Q: The target is the bacterial chaperone NapD: MDISGLIIDTQEGAMDRVAAAVAALDGVEILRTVEPSRLLALVEADGIDPSMQLTEQIWAIPGVAAINLTCHYHDVEGDDDRRAGGAASLVDRIAPGRR

The starting minibinder is: QNFYDPYKVEVKYKENDKEFIAEFKLYYKYNGGVLEVKFVFKDGKLTVTRSDDKEGSEKVETRKVKSDLTIKDKMKIIFEYFDDNDIYLFSLYR

The two are predicted to dock like this:
Amino acid sequence: MDISGLIIDTQEGAMDRVAAAVAALDGVEILRTVEPSRLLALVEADGIDPSMQLTEQIWAIPGVAAINLTCHYHDVEGDDDRRAGGAASLVDRIAPGRR
Amino acid sequence: QNFYDPYKVEVKYKENDKEFIAEFKLYYKYNGGVLEVKFVFKDGKLTVTRSDDKEGSEKVETRKVKSDLTIKDKMKIIFEYFDDNDIYLFSLYR
């Protein structure tokens, strides 16, 4: 299970269309709309690859100007203690040359 | 690629029947700084500890939360904290 927090900035006048398209995606929930052009969306998916696919689908929506990844939870197999890596893993896959 | 985004992010989660802990360390290239943010959900309370090594400061906030929050609910709270405080892990622009 992966949970990602995305801030989506839209082009002027596009917020309603983008919000409707984002809300139509399975596993995506809009948490906030901030006029005139900002959406907060939570992405829940069954693994890192489906999370990336949903993020790429959002990026492809006409009227999306920017996406900011704010947090990422990745449920790793183990006991009560887990190693860090969820958000870093997603960033590495999306932008591998960024380091 | 935003120069002001962290170049390295370390995240650690701990979950058991008593608590949920999320620890973030964000490393910045522009000033060499490290921002640490720790969220502790325990006993119907959320404690957020924010430490910025460049300012030499630590801030601790505690508030009441429902004791039956799901992991998804807790992540929503963490996400909203990051949004409220302009903390981003990665940005894409057209």
């Amino acid at each position: 299970m992966d949970i990602s927090g995305l801030i989506i900035d839209t082009q002027e006048g596009a917020m309603d269309r983008v919000a409707a398209a984002v809300a139509a995606l399975d596993g995506v929930e809009i948490l906030r709309t901030v006029e005139p052009s900002r959406l907060l969306a939570l992405v829940e998916a069954d693994g890192i690859d489906p999370s990336m696919q949903l993020t790429e689908q959002i990026w492809a929506i006409p009227g999306v100007a920017a996406i900011n990844l704010t947090c990422h939870y990745h449920d790793v197999e183990g006991d009560d203690d887990r190693r860090a890596g969820g958000a870093a893993s997603l960033v590495d896959r999306i932008a591998p040359g960024r380091r | 690629q935003n120069f002001y985004d962290p170049y390295k992010v370390e995240v650690k989660y701990k979950e058991n029947d008593k608590e949920f802990i999320a620890e973030f360390k964000l490393y910045y290239k522009y000033n060499g700084g490290v921002l640490e943010v720790k969220f502790v959900f325990k006993d119907g309370k959320l404690t957020v500890t924010r430490s910025d090594d460049k300012e030499g400061s630590e801030k601790v906030e505690t508030r009441k939360v429902k004791s039956d929050l799901t992991i998804k609910d807790k992540m929503k709270i963490i996400f909203e904290y990051f949004d409220d405080n302009d903390i981003y892990l990665f940005s894409l622009y057209r």

A: Every structure and binding outcome here is a prediction, with no affinity measurements behind it.

Q: What does p.Ser91Met/p.Tyr93Leu do to the binder?

A: In its last strand, Ser91 hydrogen-bonds to NapD's Asn68 and Tyr93 rests against NapD's Ala66. Predicted binding is much weaker after the change. Both replacements only graze the target, so losing those contacts probably matters.

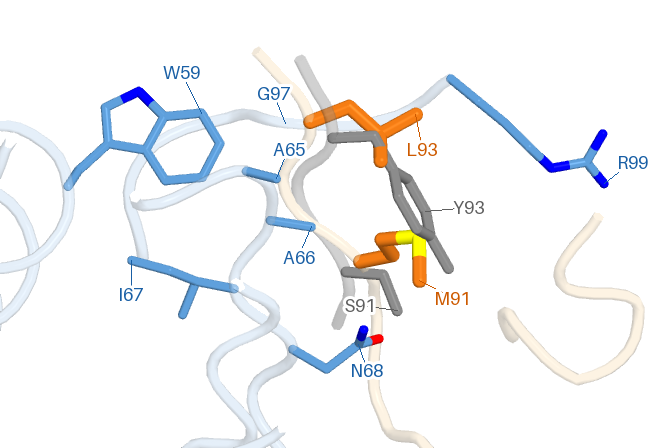
The p.Ser91Met/p.Tyr93Leu sites near NapD's Trp59, Ala66 and Asn68, with old side chains gray, new ones orange and target residues blue. Throughout, dashed lines are the polar contacts of just the one model drawn; the text counts only contacts that most of the models share.

Q: And p.Lys76Ser/p.Tyr88Phe?

A: Lys76, in the binder's helix, forms a salt bridge with NapD's Glu29 and lies against its Leu31 and Leu42; loop residue Tyr88 meets NapD's Ile7 and Asn68. The pair is predicted to diminish binding. Phe88 keeps those contacts, while Ser76 loses the bridge and most packing, making it the likelier cause.

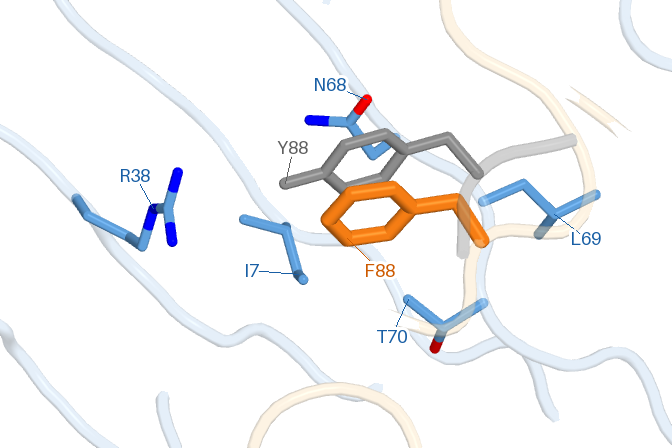
The p.Tyr88Phe site beside NapD's Ile7 and Asn68.

Q: What about p.Val9Glu/p.Phe79Asp?

A: Val9, in the first strand, brushes NapD's Ala87 and Ala88. Helical Phe79 nestles among NapD's Gly5, Leu6, Ile7, Leu31, Leu40, Thr70 and Cys71. Predicted binding is far weaker, and the variant cannot be placed reliably. Burying a charge in that largely nonpolar patch is a plausible cause.

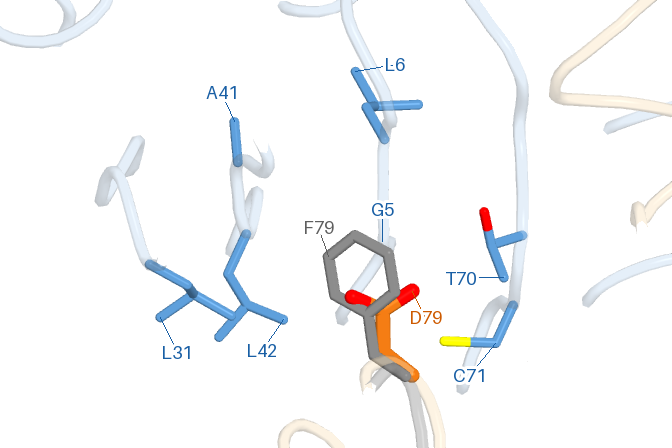
The p.Phe79Asp site, overlaid on the earlier pose, near NapD's Gly5, Leu31 and Cys71.

Q: How does p.Phe82Leu/p.Tyr88Thr fare?

A: Helical Phe82 touches NapD's Thr70 and Cys71, and Tyr88 its Ile7 and Asn68. Predicted binding is stronger, and this becomes the baseline. Leu82 keeps only the Thr70 contact and Thr88 makes little contact, but binder Leu92 gains packing against NapD's Ile67 and Leu69. Smaller side chains may let the last strand settle differently, though neither can be credited alone.

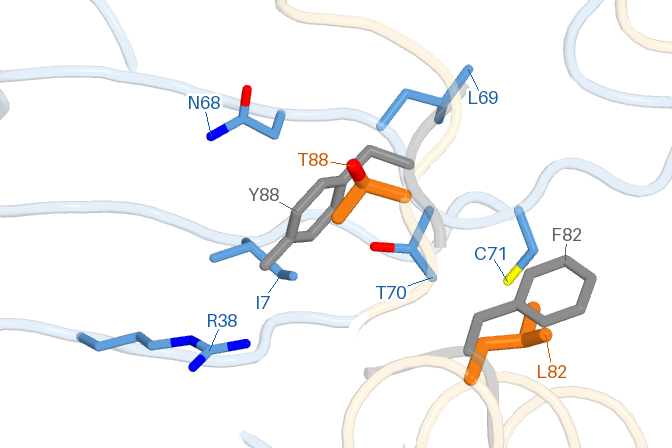
The p.Phe82Leu/p.Tyr88Thr sites with NapD's Ile7, Asn68, Thr70 and Cys71.

Q: What happens with p.Val11Thr/p.Arg50Leu?

A: Both are strand positions: Val11 skims NapD's Gly86, and Arg50 has no lasting target contact. Against the new baseline, predicted binding is much weaker. Neither replacement steadily touches NapD, and the contacts do not explain the drop.

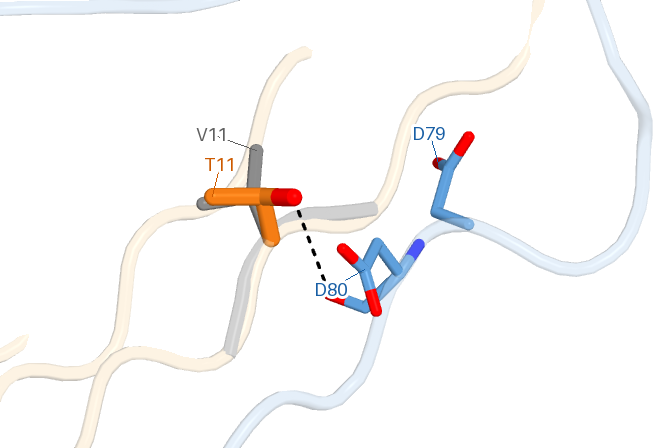
The p.Val11Thr site near NapD's Asp79 and Asp80, with the old binder overlaid on the new pose.

Q: And p.Asp83Ala/p.Arg94Asn?

A: Helical Asp83 forms salt bridges with NapD's Arg32 and Arg38 and touches its Leu40; terminal Arg94 grazes its Trp59, Ala65 and Ala66. This round is predicted to boost binding, and both substitutions join the baseline. Ala83 sits against NapD's Ile7 and Leu40, while Asn94 meets its Trp59 and hydrogen-bonds to its Val64 and Ala65 backbone. Nonpolar packing and a better-anchored end may together outweigh the lost bridges.

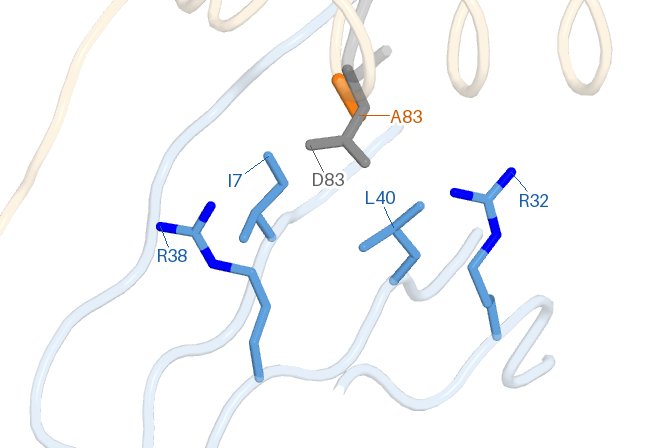
The p.Asp83Ala site among NapD's Ile7, Arg32, Arg38 and Leu40.

Q: What comes of p.Phe20Tyr/p.Leu92Tyr?

A: Phe20, in the second strand, touches NapD's Tyr73; Leu92 leans on its Trp59 and pairs with its Ile67 backbone. Predicted binding is far weaker. Both tyrosines preserve those contacts, although others disappear, including binder Lys72 against NapD's Ile3. The added bulk may shift the fit, but the cause is unclear.

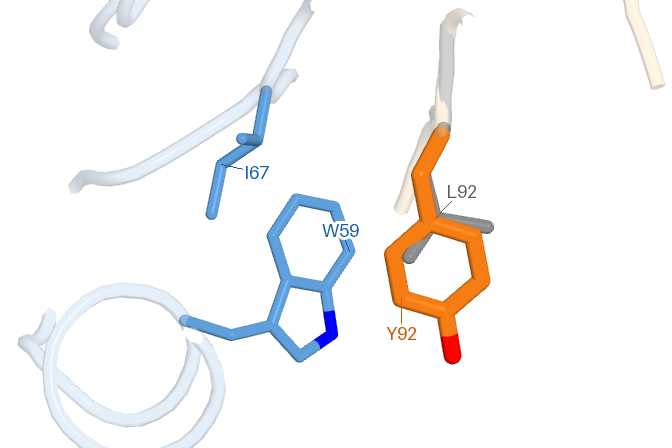
The p.Leu92Tyr site beside NapD's Trp59 and Ile67.

Q: What about p.Lys72Ala/p.Phe79Tyr?

A: Helical Lys72 lies along NapD's Ile3 and Leu42 and forms a salt bridge with its Glu44; Phe79 fills the nonpolar patch. The substitutions are predicted to diminish binding sharply. Ala72 loses the bridge, while Tyr79 keeps its packing and adds hydrogen bonds to the backbone of NapD's Leu6 and Ala41. Those bonds may not repay burying a hydroxyl, or losing the lysine may dominate.

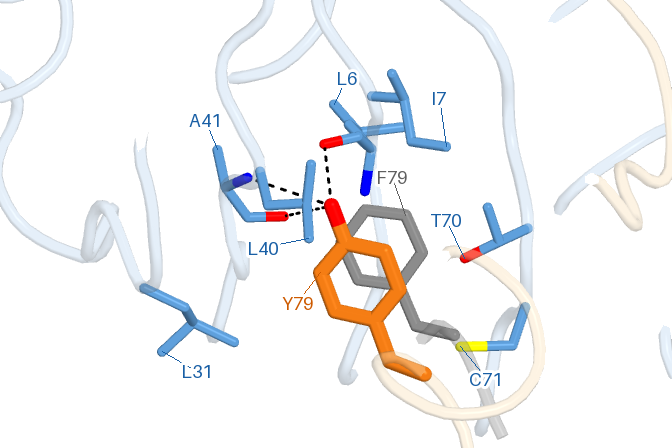
The p.Phe79Tyr site with NapD's Leu6, Leu31 and Ala41.

Q: And p.Tyr13Leu/p.Asn94Pro?

A: Tyr13, in the first strand, touches NapD's His72 and Tyr73 and hydrogen-bonds to the His72 backbone; Asn94 bonds to NapD's Val64 and Ala65. Predicted binding is weaker. Leu13 still reaches NapD's Tyr73 and Pro94 meets its Trp59 and Ala66, but the hydrogen bonds vanish. That probably costs something: leucine lacks the hydroxyl, and proline has no NH to donate.

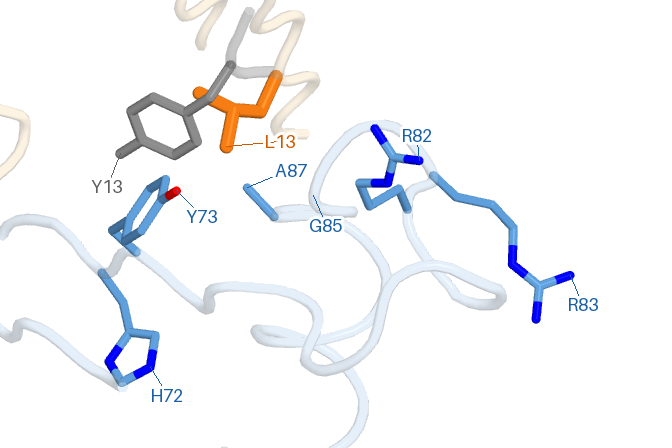
The p.Tyr13Leu site near NapD's His72 and Tyr73.

Q: How does p.Pro6Val/p.Val11Leu compare?

A: Neither loop residue Pro6 nor Val11 steadily touches NapD in this baseline. Predicted binding is about the same, so the baseline stays. Val6 remains out of contact, and Leu11 reaches NapD's Ala84, apparently to little effect.

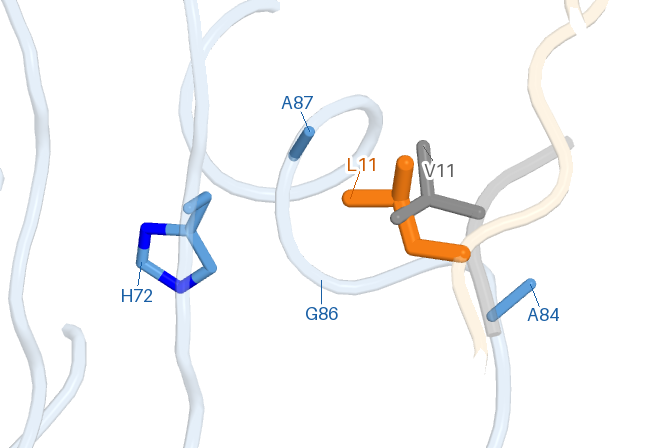
The p.Val11Leu site near NapD's Ala84 and Gly86.

Q: What does p.Pro6Ser/p.Phe79Leu do?

A: Pro6 has no stable target partner, whereas Phe79 spans the nonpolar patch. Much weaker binding is predicted. Ser6 gains no partner, and Leu79 retains only NapD's Gly5, Leu31 and Thr70. Hydrophobicity alone seems insufficient without the broad ring.

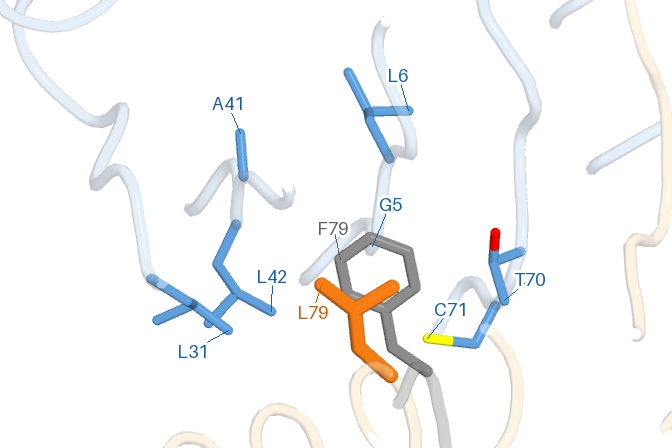
The p.Phe79Leu site among NapD's Gly5, Leu31 and Thr70.

Q: And p.Phe20Ile/p.Phe90Gln?

A: Phe20 contacts NapD's Tyr73; Phe90, in the last strand, pairs with NapD's Leu69 backbone and rests on its Ala95 and Arg98. This round is predicted to diminish binding. Ile20 loses its contact, while Gln90 keeps the backbone bond but shifts to NapD's Val91. Losing either ring could be responsible.

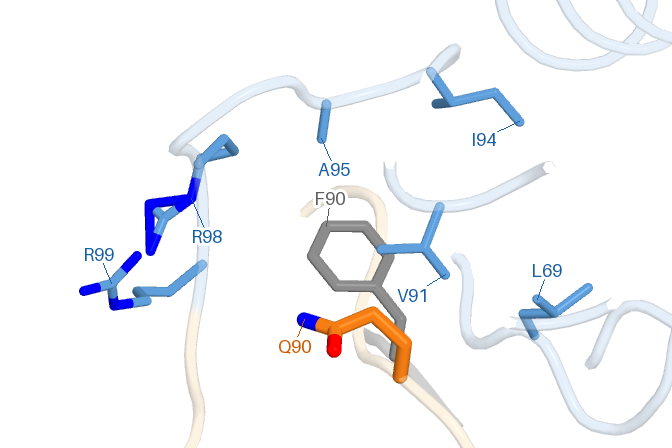
The p.Phe90Gln site with NapD's Leu69, Val91 and Ala95.

Q: What about p.Thr88Asn/p.Phe90Tyr?

A: Thr88 touches NapD's Asn68, and Phe90 its Leu69, Ala95 and Arg98. Predicted binding is essentially unchanged, and neither substitution is kept. Those contacts persist, with Tyr90 adding NapD's Val91 and Ile94. Binder Leu92 and Asn94 leave NapD's Trp59, perhaps offsetting the gain.

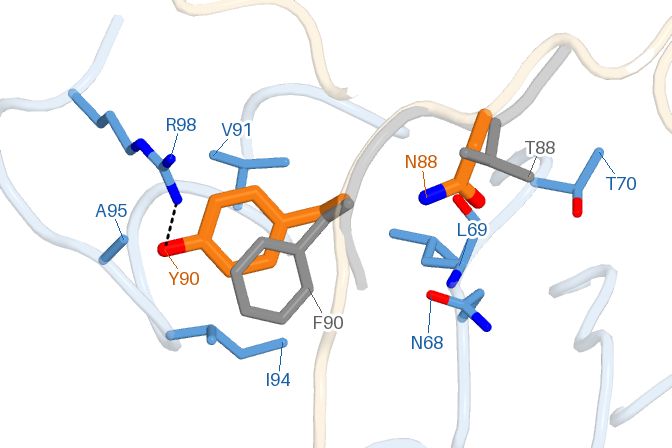
The p.Thr88Asn/p.Phe90Tyr sites near NapD's Asn68, Val91 and Ile94.

Q: How does p.Met75Ile/p.Lys76Trp fare?

A: Helical Met75 reaches NapD's Ile3, Cys71 and Tyr73, and Lys76 its Glu29, Leu31 and Leu42. Predicted binding is weaker. Ile75 loses NapD's Cys71, while Trp76 keeps only its Leu31 and forfeits the salt bridge. Long, flexible side chains seem to suit this face, consistent with the earlier serine at binder position 76.

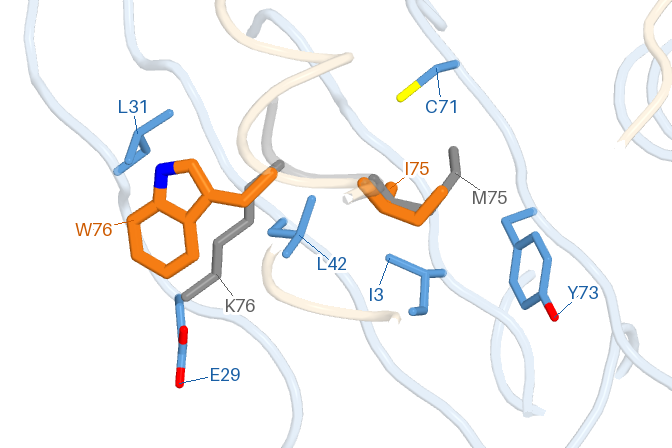
The p.Met75Ile/p.Lys76Trp sites with NapD's Ile3, Glu29, Leu31 and Cys71.

Q: And p.Glu80Lys/p.Phe90Leu?

A: Helical Glu80 forms a salt bridge with NapD's Arg32, and Phe90's ring meets its Ala95 and Arg98. Predicted binding holds about level, leaving the baseline in place. Lys80 touches NapD's Leu31 instead, while Leu90 keeps the old contacts and adds NapD's Ile94. Neither that bridge nor that ring appears essential.

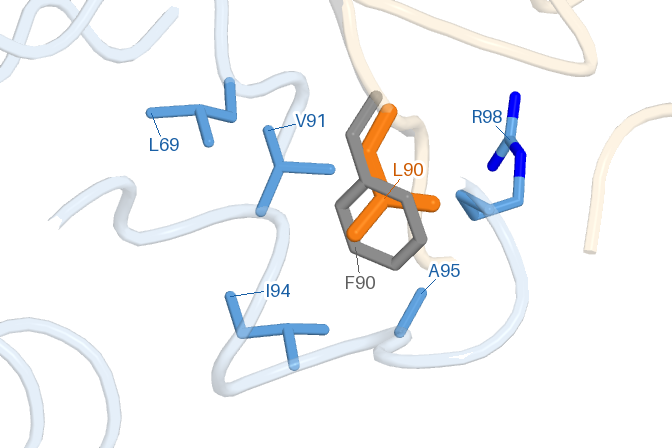
The p.Phe90Leu site beside NapD's Ile94, Ala95 and Arg98.

Q: What happens with p.Pro6Ala/p.Phe90Ile?

A: Pro6 again lacks steady contact, and Phe90 engages NapD's Leu69, Ala95 and Arg98. The pair is predicted to diminish binding greatly. Ala6 has no lasting contact; Ile90 keeps the backbone bond and touches NapD's Leu69, Val91 and Arg98, but loses its Ala95. Since leucine and tyrosine are tolerated, branching near the backbone may fit poorly, though Ala6 could also contribute.

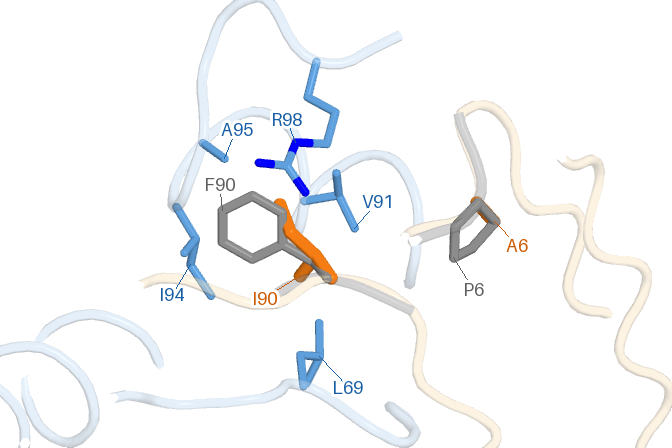
The p.Pro6Ala/p.Phe90Ile sites with NapD's Leu69, Val91, Ala95 and Arg98.

Q: Which design is best overall?

A: The one carrying p.Phe82Leu/p.Asp83Ala/p.Tyr88Thr/p.Arg94Asn. Its predicted binding is far stronger than the starting design's, with a confidently modelled interface. Its sequence is: QNFYDPYKVEVKYKENDKEFIAEFKLYYKYNGGVLEVKFVFKDGKLTVTRSDDKEGSEKVETRKVKSDLTIKDKMKIIFEYLADNDITLFSLYN

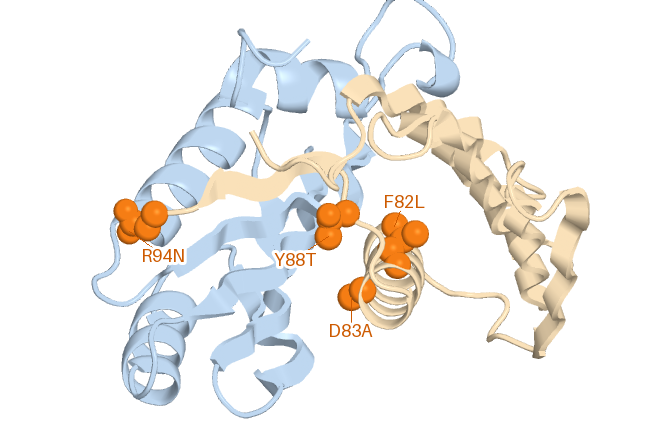
The final complex, with NapD pale blue, the binder pale orange and side chains that differ from the start as orange spheres.

Q: What does NapD want from a binder?

A: The predictions favor a helix with phenylalanine at 79 in NapD's nonpolar patch, flexible methionine at 75, and lysines at 72 and 76 facing NapD's Glu44 and Glu29. They also favor a strand paired with the backbone of NapD's Ala65, Ile67 and Leu69, with small polar Ser91, Leu92 and terminal Asn94 on the binder's side. Binder Tyr13 and Phe20 supply rings against NapD's Tyr73, while smaller residues suit binder positions 82, 83 and 88. Position 90 accepts phenylalanine, tyrosine or leucine.

They disfavor replacing binder Phe79, removing those lysines, sacrificing the strand's hydrogen bonds, or placing isoleucine at 90 or tyrosine at 92. Because the substitutions come in pairs, each single-position preference remains an inference.